The target is a gp53-like domain-containing protein from Enterobacteriaceae.

Target sequence: KVGLRESISESGFFQLGDFQIVWGRGSTGGNGIGDVQFRQAFSGQPFLVAPFDISSGPDGVNAMGWDLTTSTATGARIFSADSRTLGIATTFSYLAIGKGIV

Starting minibinder: SQQEQMMNMLLILEEVVEELREEIRENPDMSEEMREIKLIALRQIRRLLQNLRRRANAMLAESDSEEDKEELEMMKEMIEMMLEMVEELIEALS

Predicted starting complex, target first:
């Protein structure tokens, strides 16, 4: 079942067999760190979280990262840096994939 | 390692793309809402695959290890195959 309380383009989730796909948006602060809460919790740590800088095109993307050790069933910590590896505030979208709650 | 993490991500993505392909084949009359949701997911997977391709090419250019180069070339083939499949699915849902 999909989440329909917000615009589906901004956030949502989709269950696909044992997989659950979750997407959403977030932002990092000036230190290049931000947290997101997943629209729908996973049964455990997600298999992957892929953040995308909202800037258009591949050349507008800051370096984005995900901290595997701090990710939980309910959220993830996202990092962003410019090309010099300095933390930088940005807005982003993300895709998370993991095992859903049966 | 970064290369190991990339391989793990590709294996997960491969399984997800195959599951999506099967669900689309099995549900030709899905609602517009369900089509839109799948399109959103597929477009994000495409963007992730494109980023992984760029990263694999960069790693290939810098690698000193023949074994690592062979794995990176295999990963590139996996990525291209999945991108083709994702484009077909996007077309089918559009």
């Amino acid at each position: 079942k999909v989440g329909l309380r917000e615009s589906i383009s901004e956030s949502g989730f989709f269950q696909l067999g044992d997989f659950q796909i979750v997407w959403g948006r977030g932002s990092t602060g000036g230190n290049g760190i931000g947290d997101v809460q997943f629209r729908q919790a996973f049964s455990g740590q997600p298999f992957l979280v892929a953040p995308f800088d909202i800037s258009s095109g591949p050349d507008g993307v800051n370096a984005m990262g995900w901290d595997l050790t701090t990710s939980t069933a309910t959220g993830a910590r996202i990092f962003s840096a410019d090309s010099r590896t300095l933390g930088i505030a940005t807005t982003f979208s993300y895709l998370a994939i993991g095992k859903g709650i049966v | 390692s970064q290369q190991e993490q990339m391989m793990n991500m590709l294996l997960i993505l491969e399984e997800v793309v195959e599951e999506l392909r099967e669900e689309i084949r099995e549900n030709p009359d899905m609602s517009e809402e369900m089509r839109e949701i799948k399109l959103i997911a597929l477009r994000q997977i495409r963007r992730l695959l494109q980023n992984l391709r760029r990263r694999a090419n960069a790693m290939l250019a810098e690698s000193d290890s023949e074994e690592d180069k062979e794995e990176l070339e295999m990963m590139k083939e996996m990525i291209e195959m999945m991108l083709e499949m994702v484009e077909e699915l996007i077309e089918a849902l559009s």

All structures and outcomes here were computed by modelling and comparing complexes, and none was measured.

L13F/E15R/L20K/N51Y was predicted to render the binder less potent than the starting design, which served as the first template. On binder helix 1, L20 had rested against target F14 and L16, and E15 against target F19, while binder L13 and N51 made only glancing contacts. The mutant could not be placed reliably. A charged lysine may have suited that greasy patch poorly, but the four swaps could not be separated.

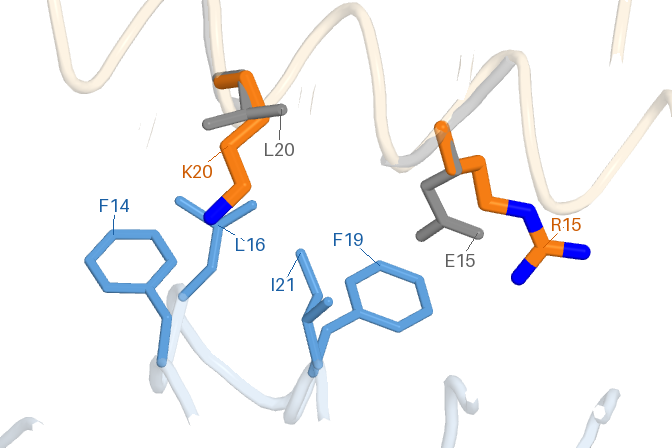
L20K and E15R near target F14, L16, F19 and I21, overlaid on the template's pose, with old side chains gray, new ones orange and target residues blue. The close-ups each come from a single predicted structure, whose polar contacts are dashed; a bond that most other predictions lack is treated as absent in the text.

The M34R mutant was expected to lose affinity. M34, on binder helix 2, had lain against target F14, and with arginine there the model found no dependable binding position. Putting a charge on a flexible, nonpolar side chain probably spoiled its fit beside the ring.

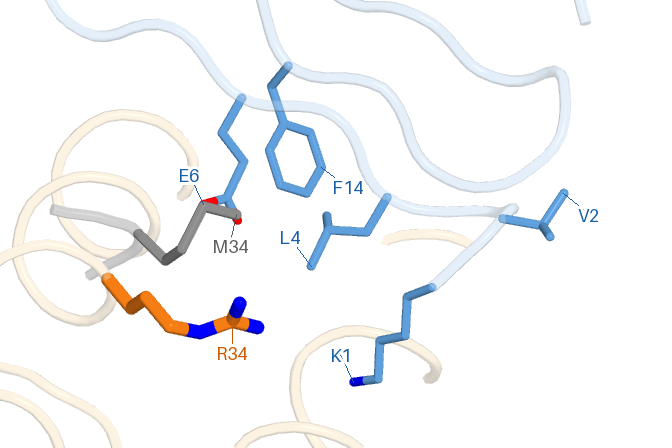
M34R with target K1, V2, L4, E6 and F14.

Compared with the template, the binder carrying R47Q/L52Y showed a gain in predicted affinity. On helix 2, Q47 kept arginine's contact with target F52, and Y52 grazed target L48, where leucine had made no lasting contact. Binder E36 gained a salt bridge to target R5, although binder I12 let go of target L48 and binder I37 of target I8. Either swap could have been responsible, and both entered the template.

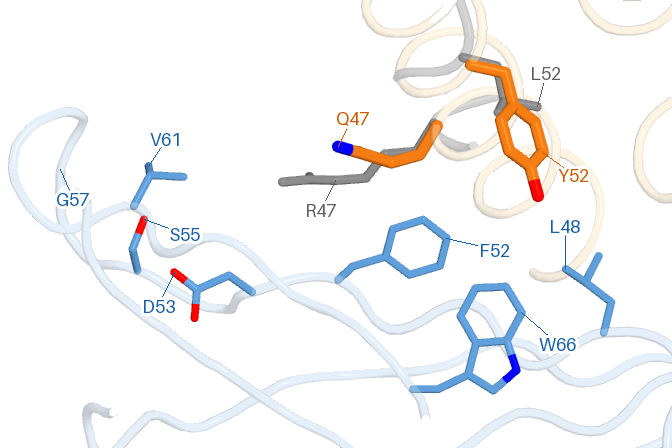
R47Q and L52Y with target residues including L48, F52 and W66.

In the computational screen, M9D/E19F was predicted to weaken binding greatly. On binder helix 1, M9 had touched target L48 and E19 target L16, but the mutant's placement was uncertain. Aspartate beside a leucine could have been costly, as could a bulky ring at position 19.

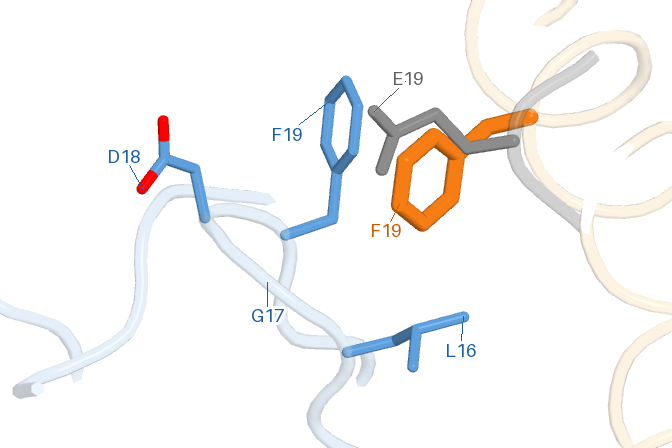
E19F with target L16, G17, D18 and F19.

The sequence containing E19L/E33D/L48N/Y52F was modelled to bind far more loosely. No trustworthy complex emerged. Binder E19 had met target L16, E33 had met target I8, and Y52 had been peripheral. Binder L48 had nestled against target L48, A50 and F52, making polar asparagine a plausible but unproven culprit.

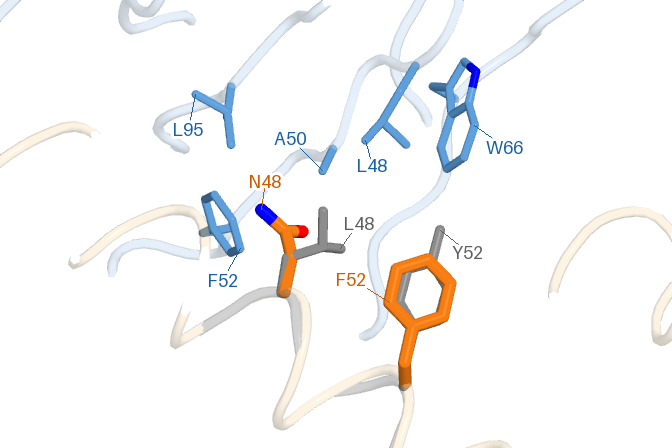
L48N and Y52F, overlaid on the template's pose, with target L48, A50, F52, W66 and L95.

M9S was predicted to make the binder much more potent. Serine only brushed target L48, which methionine had pressed against, while binder I37 regained target I8. A small, neutral residue may have let the helices settle better. Since methionine was dispensable, its removal alone seemed unlikely to explain M9D/E19F. M9S joined the template.

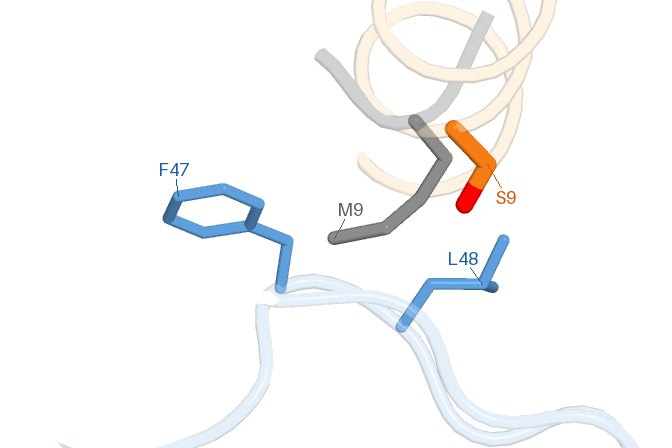
M9S with target F47 and L48.

The E15L/E36M mutant was expected to lose considerable affinity. Binder L15 met target F19 just as glutamate had, and position 36 lacked a lasting contact both before and after, its salt bridge being absent in this template. Target L48 gained binder S9 and lost binder L13. These modest changes did not explain so large a drop.

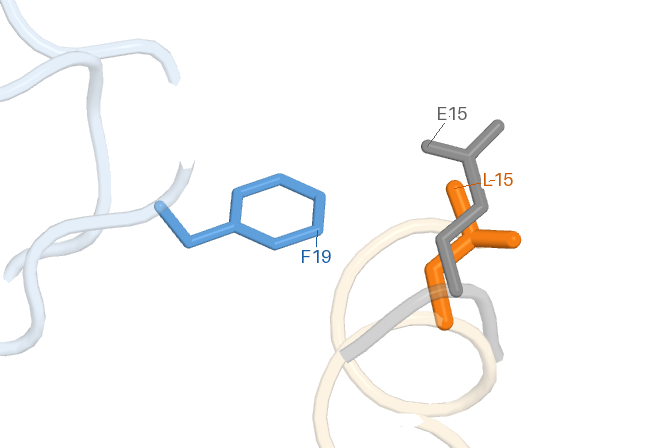
E15L with target F19.

Relative to the template, L20A/K38N showed a large loss of predicted affinity. Binder A20 still reached target L16 but no longer target F14. Binder N38 and M34 engaged that ring, while A41 left it. Binder V16 also lost target I97, and binder I37 lost target I8. Shrinking position 20 may have hollowed out the hydrophobic interface, though K38N could have contributed.

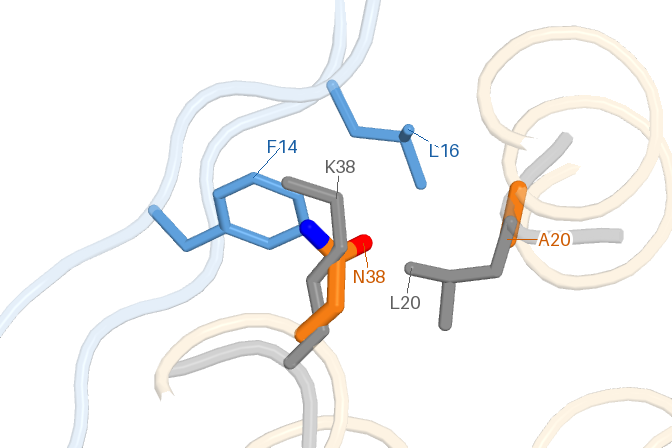
L20A and K38N with target F14 and L16.

Q44L was predicted to weaken binding sharply. On binder helix 2, glutamine had lain against target W23, F52 and L95, whereas leucine met target I21 and the binder shifted position. Despite the nonpolar neighbours, glutamine's reach and polar tip apparently suited this site better than a branched hydrocarbon.

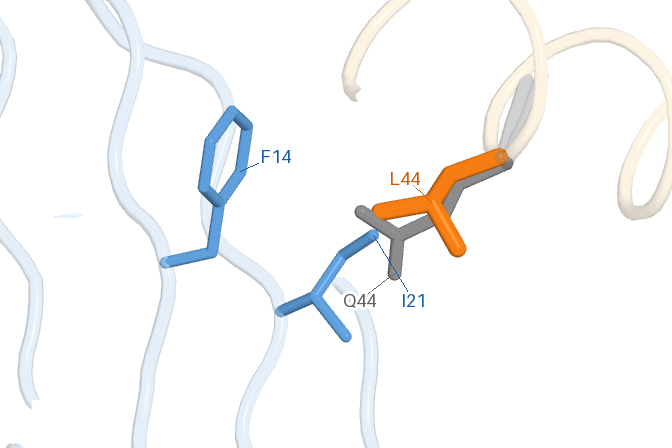
Q44L with target F14 and I21, the old binder overlaid on the new pose.

The sequence containing L20F was modelled to bind about as tightly as the template. Phenylalanine preserved leucine's contacts with target F14 and L16 and extended to target I21. The patch seemed to accommodate a larger nonpolar group without rewarding it, and the template kept leucine.

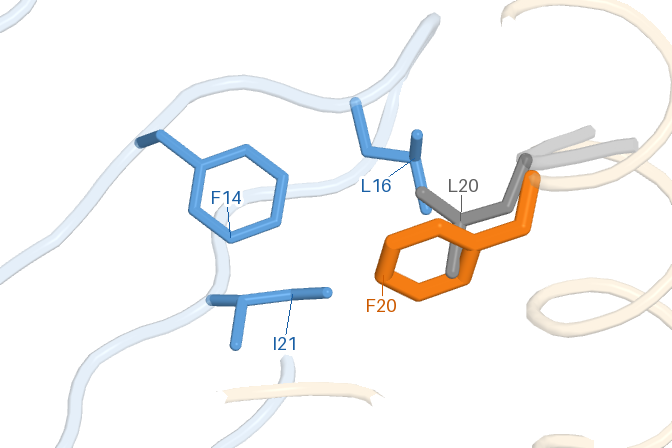
L20F with target F14, L16 and I21.

Q47G was predicted to render the binder less potent. Glycine scarcely reached target F52, which glutamine had covered. Binder N51 picked up that ring and helix 1 gained contacts, but binder I37 lost target I8 and binder Q44 lost target L95. Removing the side chain probably cost packing, and glycine also tends to destabilize helices.

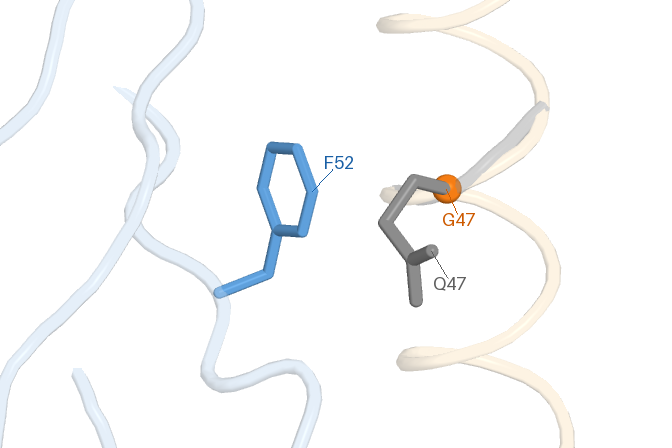
Q47G with target F52, the old binder overlaid on the new pose.

The L20Y mutant was expected to lose a great deal of affinity. Where leucine had sat against target F14 and L16, tyrosine left the model unsure of the complex. It differs from the tolerated phenylalanine only by a hydroxyl, which suggested that the patch had no room or no hydrogen-bond partner for that group.

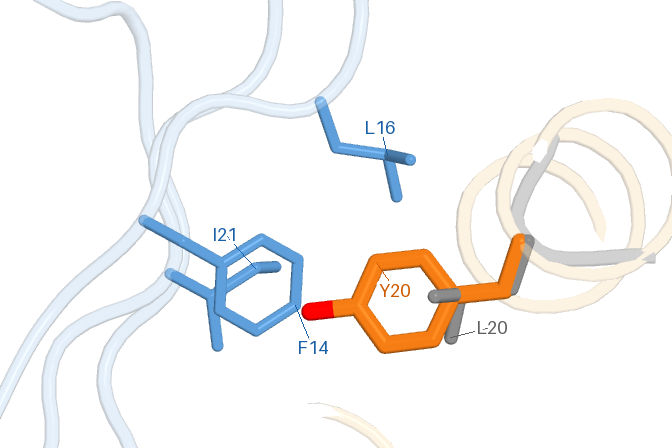
L20Y, overlaid on the template's pose, with target F14, L16 and I21.

Against the template, L20I/E36W showed a steep fall in predicted affinity. This mutant also lacked a reliable placement. Isoleucine branches closer to the backbone than leucine and may have fitted target F14 and L16 poorly. Alternatively, tryptophan may have been disruptive at binder position 36, even though E36 had no persistent contact in this template.

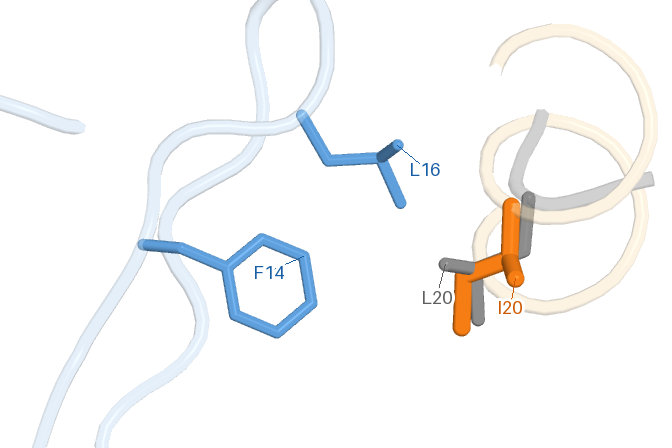
L20I, overlaid on the template's pose, with target F14 and L16.

In the screen, E23L/I40H/R55Q/M82L was predicted to strengthen binding. Binder L23 kept glutamate's contact with target L16, offering a nonpolar partner, and H40 retained isoleucine's contacts with target I8, S9 and W23. Position 55, and position 82 on helix 3, had no stable target contact before or after. Binder I12 gained target F19, binder V16 gained target I21, and binder Q44 formed a hydrogen bond to the backbone of target Y94. No single swap could be credited, and all four entered the template.

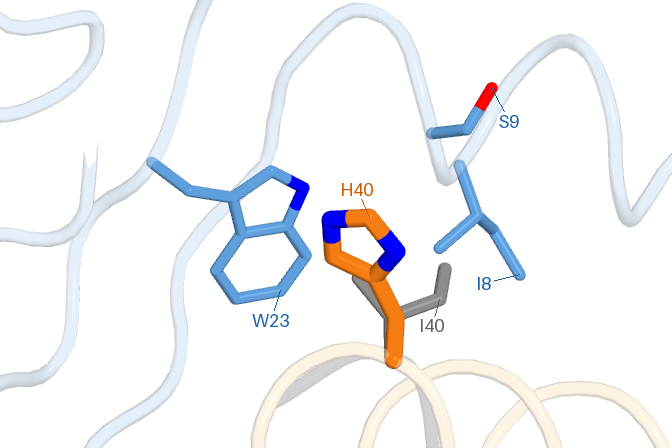
I40H with target I8, S9 and W23.

The sequence containing E19D/Q44E was modelled to bind much more loosely. Binder D19 still met target L16, but E44 lost the hydrogen bond to target Y94 and only skimmed target F52, S93 and L95. The salt bridge from binder E36 to target R5, present again in this template, also disappeared. Glutamate lacks glutamine's hydrogen-bond donor and brings a charge to a largely nonpolar site, a likely but not isolated cause.

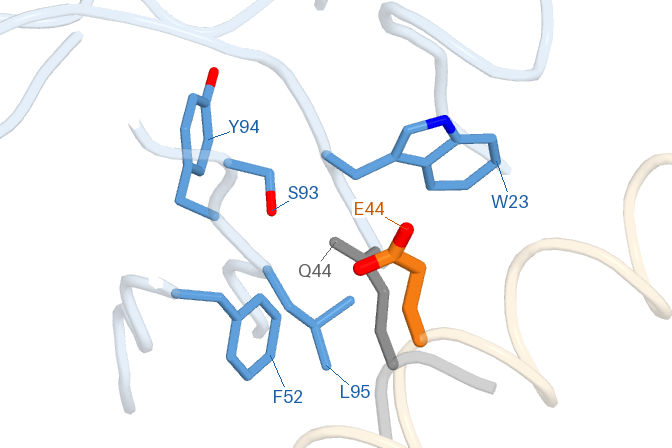
Q44E with target W23, F52, S93, Y94 and L95.

E19L/Q44R was predicted to leave the binder far less potent. Binder L19 added target F19 to its contact with target L16. Binder R44 hydrogen-bonded to the backbones of target S9, G24 and Y94, but left target F52 and came close to the like charge of target R25. Binder I12 lost target F19 and L48. Repulsion and poorer helix 1 packing may have outweighed the added bonds, though E19L could have played a part.

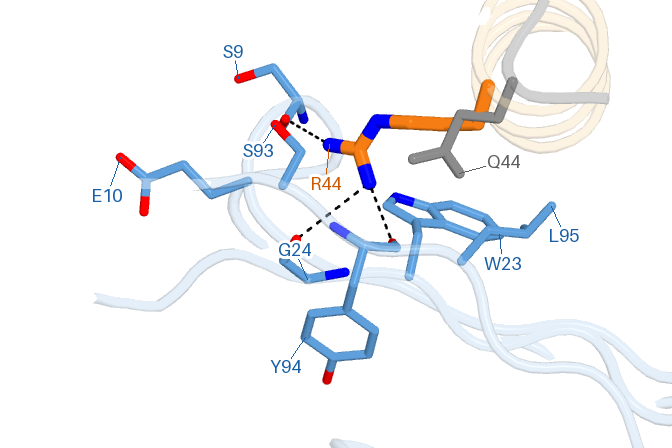
Q44R with target residues including S9, W23, G24, Y94 and L95.

The Q44W/I45L mutant was expected to lose substantial affinity. Binder W44 lay against target W23, F52, S93 and L95 but lacked the bond to target Y94, and position 45 stayed marginal. Binder H40 gained a hydrogen bond to the backbone of target I8, yet binder I12 lost target F19 and L48, and binder V16 lost target I21. The large ring may have propped helix 1 away from the target.

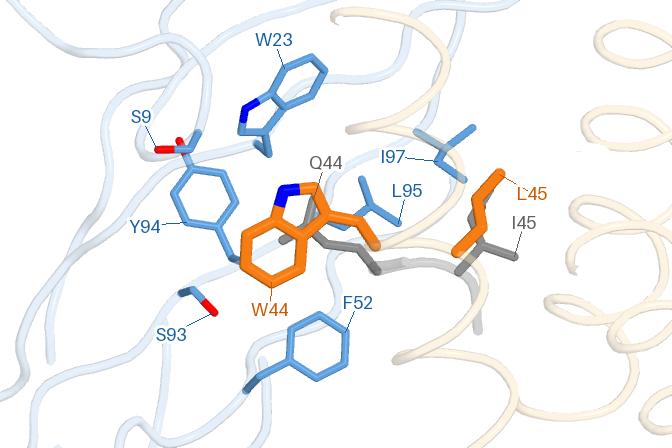
Q44W and I45L with target residues including W23, F52, Y94, L95 and I97.

Compared with the template, L13V/V16T/E33F/I45H showed a large loss of predicted affinity. The model could not settle on a complex. Binder V16 had nestled among target F19, I21 and I97, where threonine's hydroxyl would probably be unwelcome. Binder E33 had met target L4, and binder L13 and I45 had touched the target only lightly, but any of these swaps could have mattered.

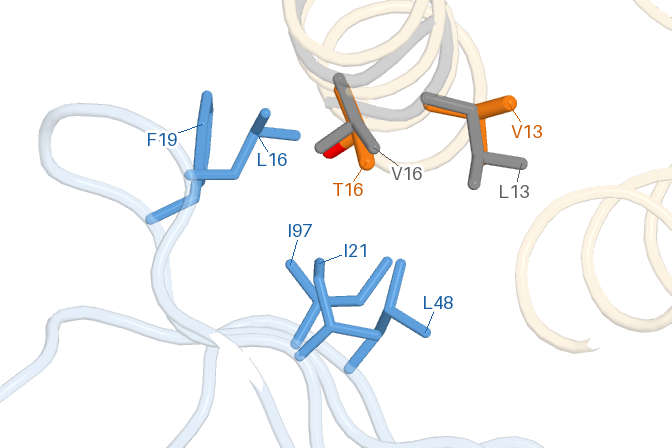
V16T and L13V, overlaid on the template's pose, with target L16, F19, I21, L48 and I97.

The best design carried M9S/E23L/I40H/R47Q/L52Y/R55Q/M82L. It had a confidently modelled interface and was predicted to bind far better than the starting design.

Final sequence: SQQEQMMNSLLILEEVVEELRELIRENPDMSEEMREIKLHALRQIRQLLQNYRRQANAMLAESDSEEDKEELEMMKEMIEMLLEMVEELIEALS

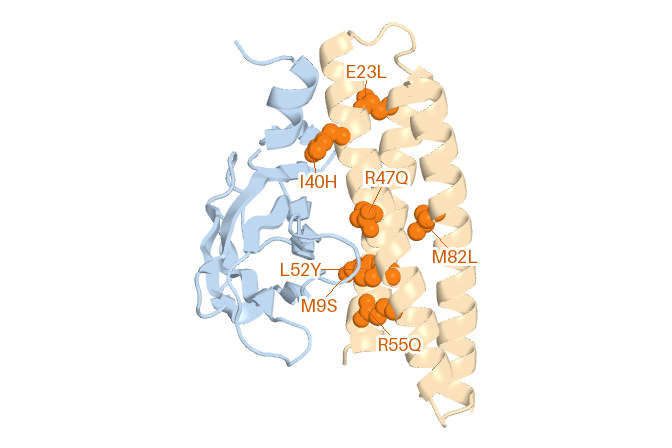
The final complex, with the target pale blue, the binder pale orange and side chains changed from the start as orange spheres.

The predictions favored two helices fitted closely against the target's mostly hydrophobic strands. On binder helix 1, nonpolar I12 and V16 covered target F19, I21, F47, L48 and I97. Position 20 suited leucine or phenylalanine against target F14 and L16, and L23 also lay against L16. Position 9 did better with small, neutral serine than with methionine.

On binder helix 2, I37, H40 and A41 covered target I8, F14 and W23, while L48 met target A50 and F52. Position 47 benefited from a side chain reaching F52, and E36 offered an intermittent salt bridge to target R5. Position 44 favored glutamine, which combined packing with a neutral hydrogen bond to the backbone of target Y94. Every mutant replacing it fared far worse, although only leucine was tried alone.

The predictions argued against tyrosine at binder position 20, arginine at 34 and glycine at 47. Less directly, they discouraged charge or bulk at 44 and polar residues at 16 and 48. Extra contacts at one position were no guarantee of better predicted binding, especially when the rest of the interface loosened.